This target is a bacterial acylphosphatase, a small enzyme that hydrolyses acyl phosphates. The binder is a nanobody, numbered sequentially along the chain shown. Every structure here, and every verdict on binding, is computed from a modelled interface rather than measured at the bench.

Target sequence: MERLAVRFTGLVQGVGFRMTAQAVAKDLRLTGWVRNEADGSVLMHVQGPPEVLARCLEQIPRKTFGRVDNAQSSPLPVERDETGFEIRH
Starting design: QVQLVESGGGLVRTGGSLRLSCAASGSGLRILGHKWYRQAPGLQREWIATIKLDGETYYASSVEGRFTGSRENEETVYLYLNNLEPEDTAVYYCEVFNSRSAQFYWGQGTQVTVSS

The predicted pose of the binder on its target:
Amino acid sequence: MERLAVRFTGLVQGVGFRMTAQAVAKDLRLTGWVRNEADGSVLMHVQGPPEVLARCLEQIPRKTFGRVDNAQSSPLPVERDETGFEIRH
Amino acid sequence: QVQLVESGGGLVRTGGSLRLSCAASGSGLRILGHKWYRQAPGLQREWIATIKLDGETYYASSVEGRFTGSRENEETVYLYLNNLEPEDTAVYYCEVFNSRSAQFYWGQGTQVTVSS
Repeated sequence: MERLAVRFTGLVQGVGFRMTAQAVAKDLRLTGWVRNEADGSVLMHVQGPPEVLARCLEQIPRKTFGRVDNAQSSPLPVERDETGFEIRH
Repeated sequence: QVQLVESGGGLVRTGGSLRLSCAASGSGLRILGHKWYRQAPGLQREWIATIKLDGETYYASSVEGRFTGSRENEETVYLYLNNLEPEDTAVYYCEVFNSRSAQFYWGQGTQVTVSS
């Protein structure tokens, strides 16, 4: 069980990106959230088994209508008792 | 507003091929890409392909190597279905995002039936 903060840049706002990320995460039974940032990036916190997190990060760029130019990830402490995957505002 | 029409479905035998098309029309279009889904009886819709505006294509593992997408123009794409199996029987749907309206659009779907 690991947790990542992932910052996506590129054509990622105004293209349904957060809904795509939520759908991918839910299909993989991952928990966390995703939010648009004021600088035009999208920030995602996502938690689950490391191999499933890798699949999530592979699938999102493939399924988005937009374009991911960069996905920068960094580790976070695991959140106990987190359920679901939300779109935050 | 925006209309999406899928076509090209039909009945084929195992091993057969079909070409599906998806055409978007309407005023004020700015289509950022096309996605293909399918829905077999009693199952949830399954993503199967993304055809981006720049021509990059991505496929679900269940169809990779057998299905090929191509873009004719900003509004129209094709999905070539090769080496079809009975498990490919489904209604095939196209989805687009129109950036001008900030809305997703789906077509009515086109039925593909693969007989053994």

The site on the target combines helix residues T20, P61, R62 and K63 with loop residues L11, G14, V15, T64, F65, G66 and R67. It offers greasy surface, chiefly F65 and V15, beside the positive charges of R62, K63 and R67. In the starting design, binder CDR1 residue K35 hydrogen-bonds to the backbone of target K63 and packs against F65. CDR2 supplies K52, T50, Y58 and Y59, and CDR3 supplies E95, F97 and F104. This is the first working design.

Q: In CDR2, binder Y58 lies against target R62. In CDR3, F97 covers G14, V15 and F65, while F104 covers M19 and F65. What do the substitutions Y58W, F97I and F104R do together?

A: The predicted effect is strongly negative, and the working design stays as it is. The model finds no placement it can trust, so no new contacts can be read. One plausible factor is F104R, which puts a charge where an aromatic ring met greasy surface.

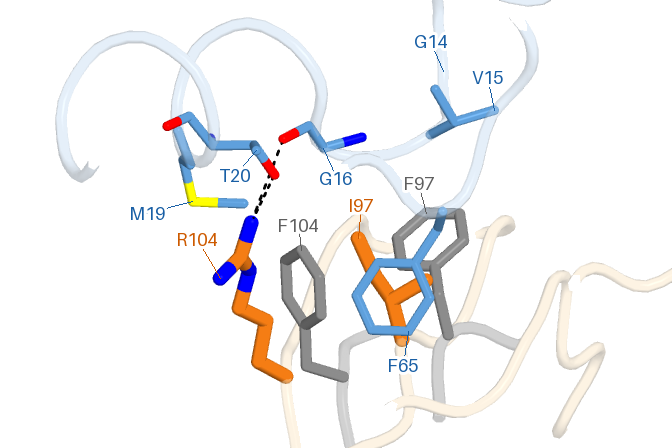
Binder substitutions F97I and F104R near target V15, M19 and F65, with the old side chains gray, the new ones orange and the target's residues blue. These views use one predicted model apiece and draw its polar contacts as dashes; the text counts only contacts that most of the models share.

Q: The side chain of binder K52, in CDR2, hydrogen-bonds to the backbone of target P61 and G66, and Y58 rests on R62. What follows from K52N with Y58A?

A: This pair is predicted to weaken binding severely, so neither substitution is kept. The modelled pose is no longer reliable. Asparagine is shorter than lysine, and alanine offers little surface to R62, so both contacts are probably compromised; the pair cannot say which matters more.

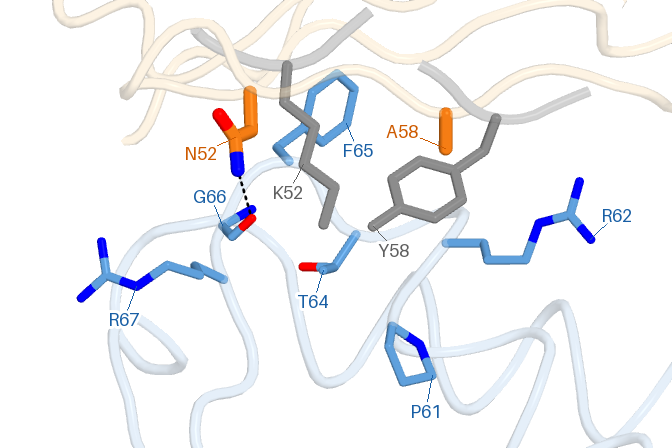
Binder substitutions K52N and Y58A near target P61, R62 and G66.

Q: The next design takes the same K52 and makes it K52A, alongside F97L and F104D in CDR3. The old phenylalanines cover target V15 and F65 between them, with F104 also reaching M19. How does it fare?

A: Much worse, by prediction, and the working design is unchanged. No dependable pose emerges. Alanine cannot make the side-chain hydrogen bonds of K52, and F104D sets a negative charge against greasy surface; either could contribute.

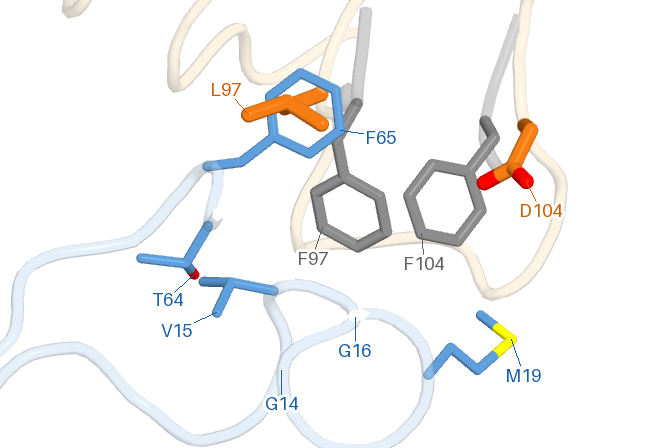
Binder substitutions F97L and F104D near target V15, M19 and F65, laid onto the earlier design's pose.

Q: Binder K35 bonds to the backbone of target K63 and packs on F65, its CDR1 neighbour H34 only grazes F65, and F104 packs on M19 and F65. What is the effect of H34V, K35M and F104S?

A: The predicted effect is negative again, and large. The working design carries on without them, and the variant has no pose worth interpreting. Methionine can still pack, but its side chain cannot replace lysine's hydrogen bond, which may be part of the loss.

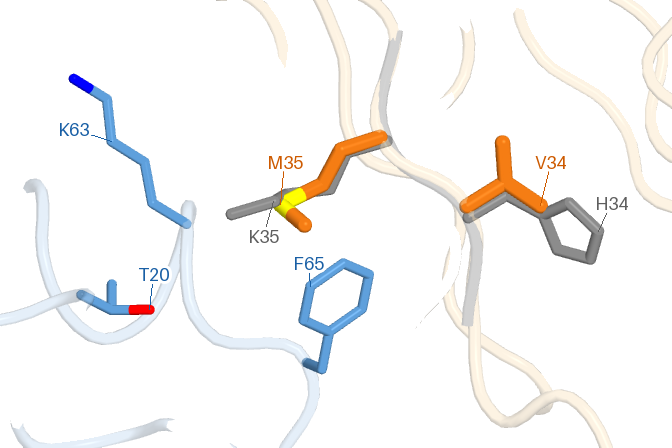
Binder substitutions K35M and H34V near target T20, K63 and F65, laid onto the earlier design's pose.

Q: F104S returns, now with L29I in CDR1 and L53I in CDR2. F104 still covers target M19 and F65; L29 and L53 have no lasting contact with the target. What happens?

A: Binding is predicted to strengthen, and all three substitutions enter the working design. None of the new residues makes a steady contact of its own, but binder K35 gains a hydrogen bond to target T20. That bond may help, though the contacts do not explain why losing the F104 packing is tolerated.

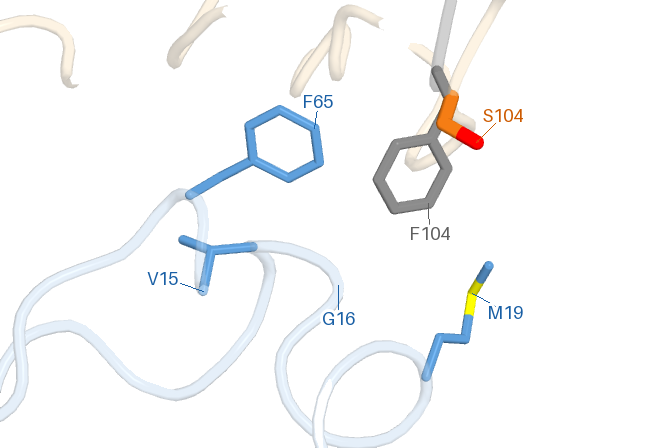
Binder substitution F104S near target V15, G16, M19 and F65.

Q: Could larger aromatic surface help? L32F acts in CDR1, where L32 packs on target V15, and F97Y acts in CDR3, where F97 covers G14, V15, G16 and F65.

A: The predicted effect is essentially neutral, so the working design keeps L32 and F97. F32 adds contact with target L11, and Y97 adds M19. Extra packing evidently brings no predicted gain here, perhaps because the greasy patch is already well covered.

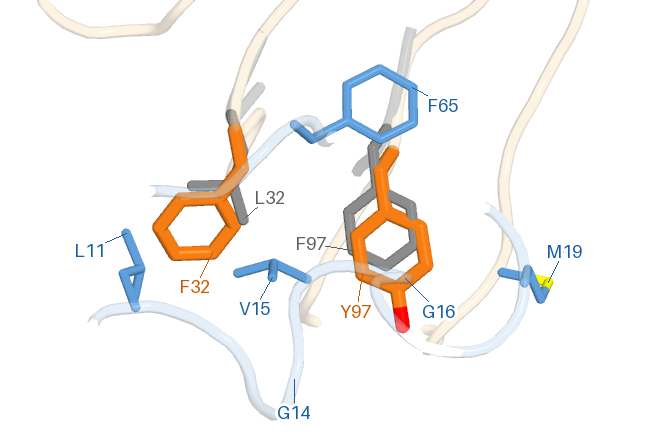
Binder substitutions F97Y and L32F near target L11, V15, M19 and F65.

Q: Two CDR2 substitutions, E56R and Y58E, join N98V in CDR3. Y58 packs on target R62, whereas E56 and N98 have no steady target contact. What does the trio do?

A: It is predicted to strengthen binding, and the working design takes on all three. E58 keeps the packing on R62 and adds a salt bridge to it, the likeliest source of the gain. R56 packs on target R67 despite their like charges, and V98 touches nothing steadily. Nearby, T50 moves its hydrogen bond from the backbone of R62 to that of K63, K52 now packs on F65 and I53 on V15, while L32 loses V15.

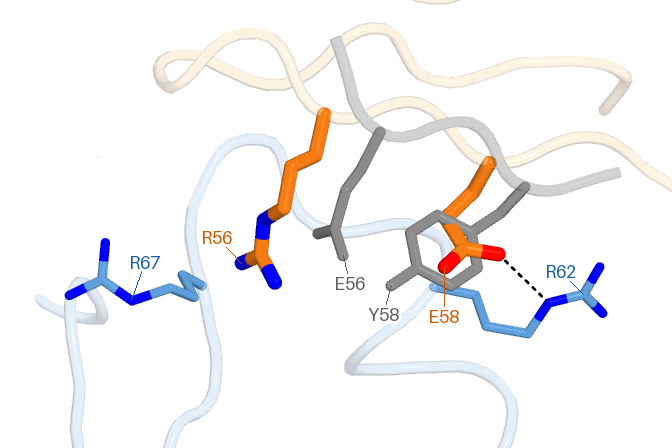
Binder substitutions Y58E and E56R near target R62 and R67.

Q: F97L is tried once more, this time with Q103R, also in CDR3. F97 now packs on target V15 and F65, and Q103 has no steady contact. What is the result?

A: The predicted effect is positive, and both substitutions are carried forward. L97 keeps the same two partners and R103 still reaches none. Elsewhere, binder I53 gains target L11, S104 gains F65, and R56 is no longer close to R67. The shifted packing may help, but the contacts do not single out either substitution.

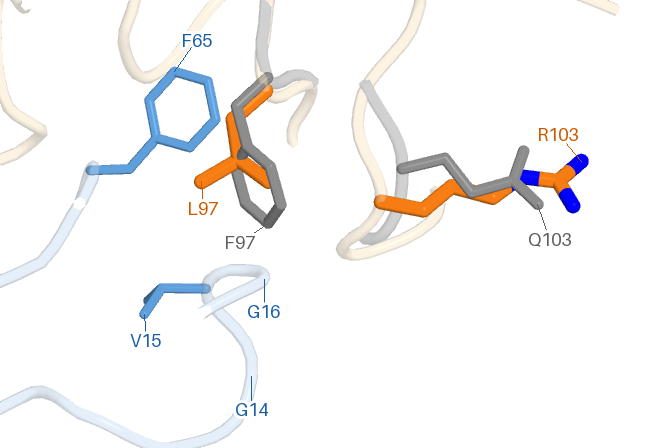
Binder substitutions F97L and Q103R near target V15 and F65.

Q: Binder G33, in CDR1, lightly touches target F65. Y59 holds the backbone of CDR2 to R62 by a hydrogen bond, and S104 packs on F65. What do G33N, Y59R and S104V do?

A: They are predicted to weaken binding greatly, and the working design does not change. The model yields no credible arrangement. Y59R brings a positive charge towards the positive R62, and G33N adds bulk beside F65; either may contribute.

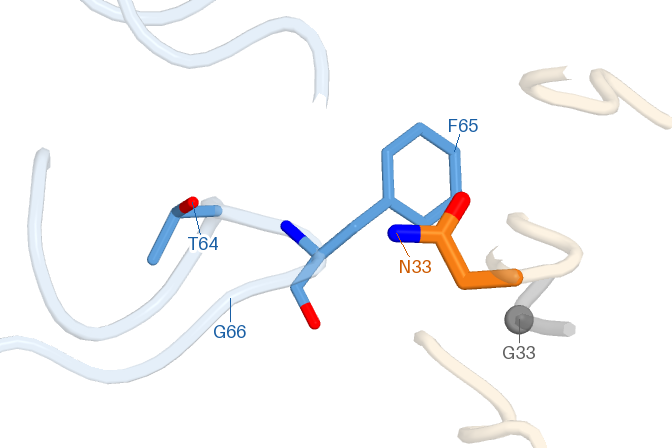
Binder substitution G33N near target T64, F65 and G66, laid onto the earlier design's pose.

Q: All three substitutions now fall in CDR2: I53T, R56K and E58I. I53 packs on target L11 and F65 and shares a backbone hydrogen bond with F65, R56 skims R67, and E58 packs on and salt-bridges R62. How does the design fare?

A: Far worse, by prediction, so the working design is retained. This time the pose is readable. T53 keeps F65 and adds a side-chain hydrogen bond to its backbone, but loses L11. K56 has no steady contact, and I58 still packs on R62 without the salt bridge. Losing that charge pairing is a likely cause, although binder A102 gains contact with target G14.

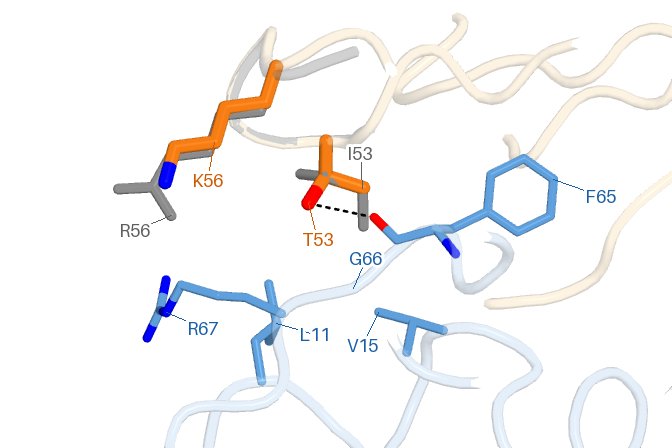
Binder substitutions I53T and R56K near target L11, F65 and R67.

Q: G33F places a large ring where glycine just brushes target F65, while S104N replaces a serine packed on F65. What is predicted?

A: A large loss, leaving the working design intact. No pose can be relied upon. The sheer size of phenylalanine in place of glycine is a reasonable suspect, though S104N is not cleared.

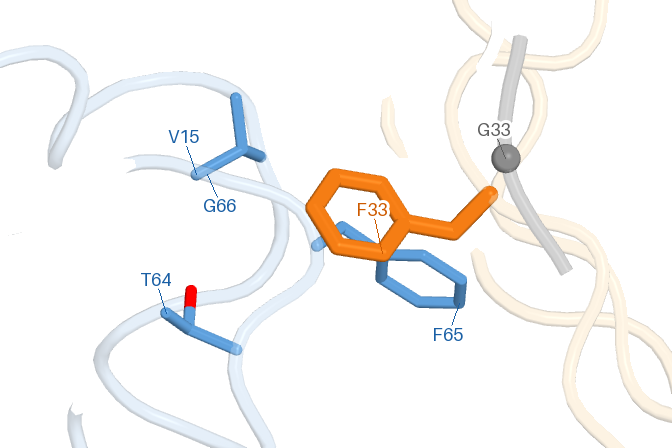
Binder substitution G33F near target V15, F65 and G66, laid onto the earlier design's pose.

Q: What if G33V is combined with K35H and L97N? K35 bonds to target T20 and the K63 backbone and packs on F65; L97 packs on V15 and F65; G33 has only its slight touch on F65.

A: Binding is predicted to weaken dramatically, and nothing is adopted. The modelled placement is untrustworthy. Asparagine is polar where L97 offers greasy surface, a probable contributor, but the design does not separate it from the CDR1 substitutions.

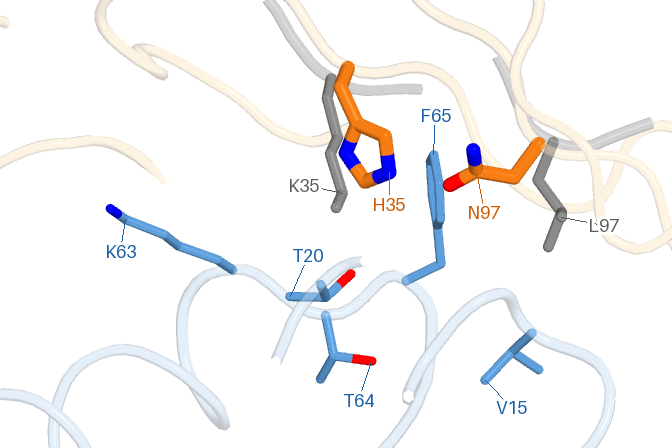
Binder substitutions K35H and L97N near target V15, T20, K63 and F65, laid onto the earlier design's pose.

Q: G33V appears again with two CDR3 substitutions, V96I and L97D. G33 and V96 each touch target F65 only lightly, while L97 packs on V15 and F65. What changes?

A: The predicted effect is heavily negative; the working design stands. Again there is no firm pose. A charged aspartate facing greasy V15 and F65 is the plainest suspect.

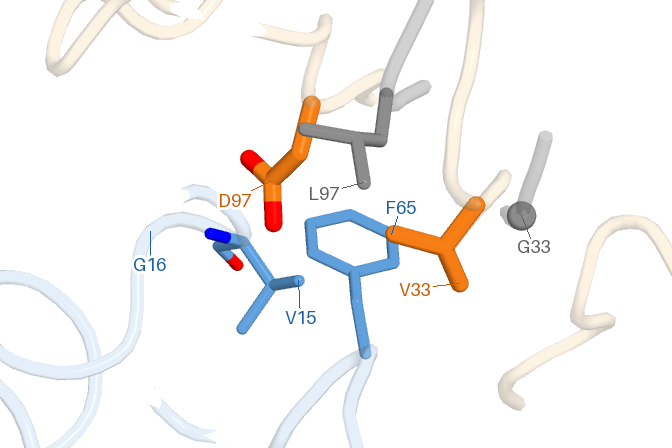
Binder substitutions L97D and G33V near target V15, G16 and F65, laid onto the earlier design's pose.

Q: I53L, R56E and E58Y restore the starting residues at three CDR2 positions. I53 packs on target L11 and F65 and shares a backbone hydrogen bond with F65, R56 skims R67, and E58 salt-bridges R62. What does the reversal do?

A: It is predicted to weaken binding by a wide margin, so the working design keeps its own residues. L53 and E56 make no steady contact, and Y58 packs on R62 without a salt bridge. T50 returns to the R62 backbone, giving up K63, and K52 loses its bond to the T64 backbone. The missing charge pair probably matters, along with the lost I53 contacts.

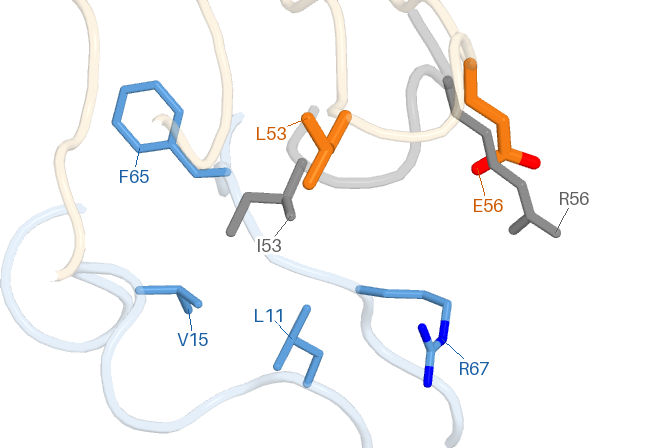
Binder substitutions I53L and R56E near target L11, F65 and R67.

Q: R56S, E58F and L97F come next. R56 barely reaches target R67, E58 packs on and salt-bridges R62, and L97 packs on V15 and F65. Does more aromatic surface compensate for less charge?

A: Not in the model: the predicted loss is large, and the working design is kept. F97 gains G16 and M19, and F58 still packs on R62, but S56 makes no steady contact and the salt bridge is gone. L32 regains V15, while T50 and K52 lose the K63 and T64 contacts. Losing the charge pair likely outweighs the added packing.

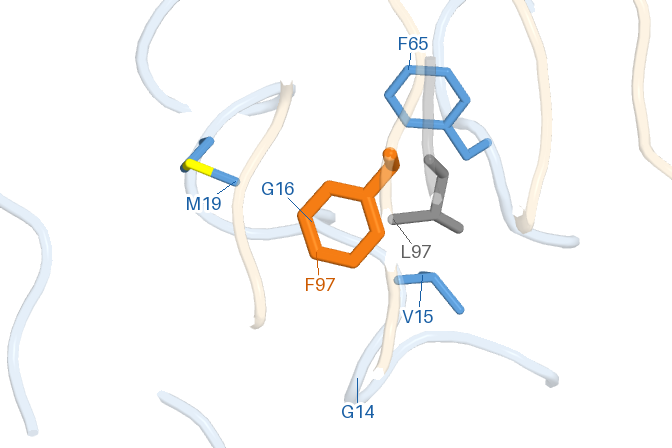
Binder substitution L97F near target V15, G16, M19 and F65.

Q: Both contact lysines change in K35I and K52Q, joined by L97N. K35 bonds to target T20 and the K63 backbone, K52 to the backbone of P61, T64 and G66, and both pack on F65. L97 packs on V15 and F65. What follows?

A: A steep predicted loss, with no substitution carried forward and no convincing pose. Isoleucine cannot form K35's side-chain hydrogen bonds, and glutamine is shorter than lysine, so the lost polar anchoring is a fair inference.

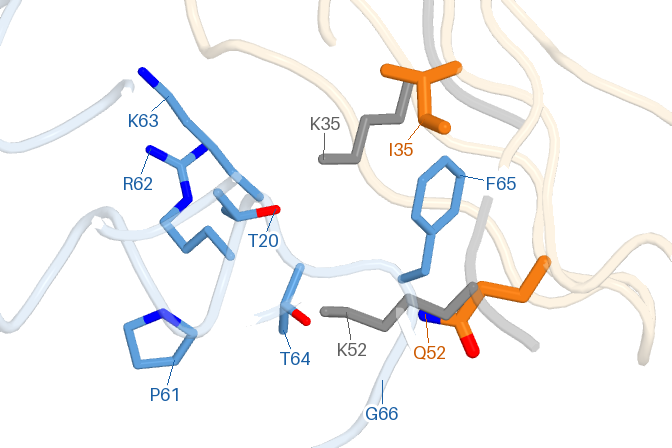
Binder substitutions K52Q and K35I near target T20, P61, K63, F65 and G66, laid onto the earlier design's pose.

Q: In CDR2, T50 hydrogen-bonds to the backbone of target K63 and packs on that residue, D54 barely meets R67, and E58 salt-bridges R62. What do T50N, D54S and E58N do?

A: They are predicted to weaken binding profoundly, and the working design remains in place. The model offers no secure pose. Two negative charges disappear near a positive part of the target, which may explain some of the loss; the share due to T50N is unknown.

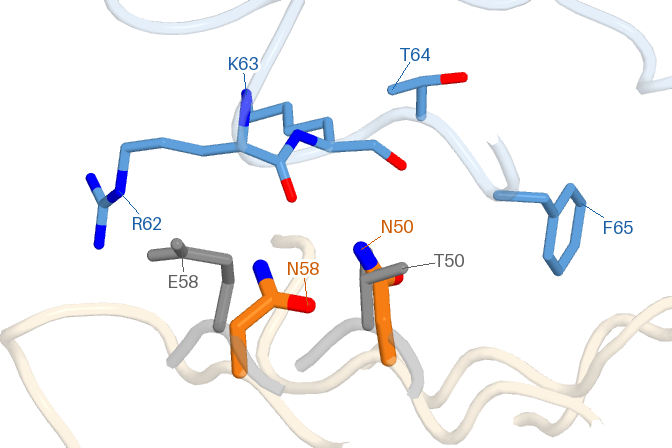
Binder substitutions T50N and E58N near target R62, K63 and F65, laid onto the earlier design's pose.

The working design is now the overall best, predicted to bind far better than the start. It carries L29I, L53I, E56R, Y58E, F97L, N98V, Q103R and F104S.

Final design: QVQLVESGGGLVRTGGSLRLSCAASGSGIRILGHKWYRQAPGLQREWIATIKIDGRTEYASSVEGRFTGSRENEETVYLYLNNLEPEDTAVYYCEVLVSRSARSYWGQGTQVTVSS

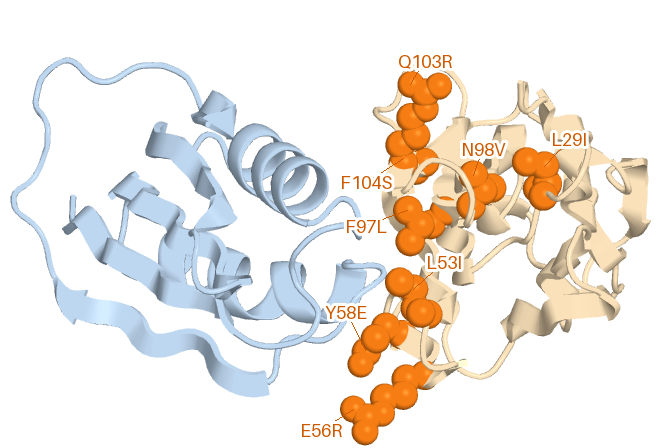
The whole final complex, with the target pale blue, the binder pale orange and the side chains that differ from the start shown as orange spheres.

What does this target want from a binder? The predictions favor a negative side chain at position 58 to pair with target R62: each design that removes E58 falls sharply, though always with other substitutions. They favor lysine at 35 and 52, where long side chains hydrogen-bond to the target and pack on F65; no replacement tried at either is kept, again always in company. T50 adds a hydrogen bond to the K63 backbone, and Y59 adds one from its own backbone to R62. Position 53 suits isoleucine against L11 and F65, and position 97 a greasy side chain against V15 and F65. Leucine at 97 appears in both a losing and a winning design, so its partners matter. At 104, small serine is accepted, while charged residues appear only in losing designs. The predictions advise against bulk at G33, polar or charged residues at 97, and trading the R62 salt bridge for extra greasy contact. Because substitutions are tested in groups, these remain leanings rather than isolated effects.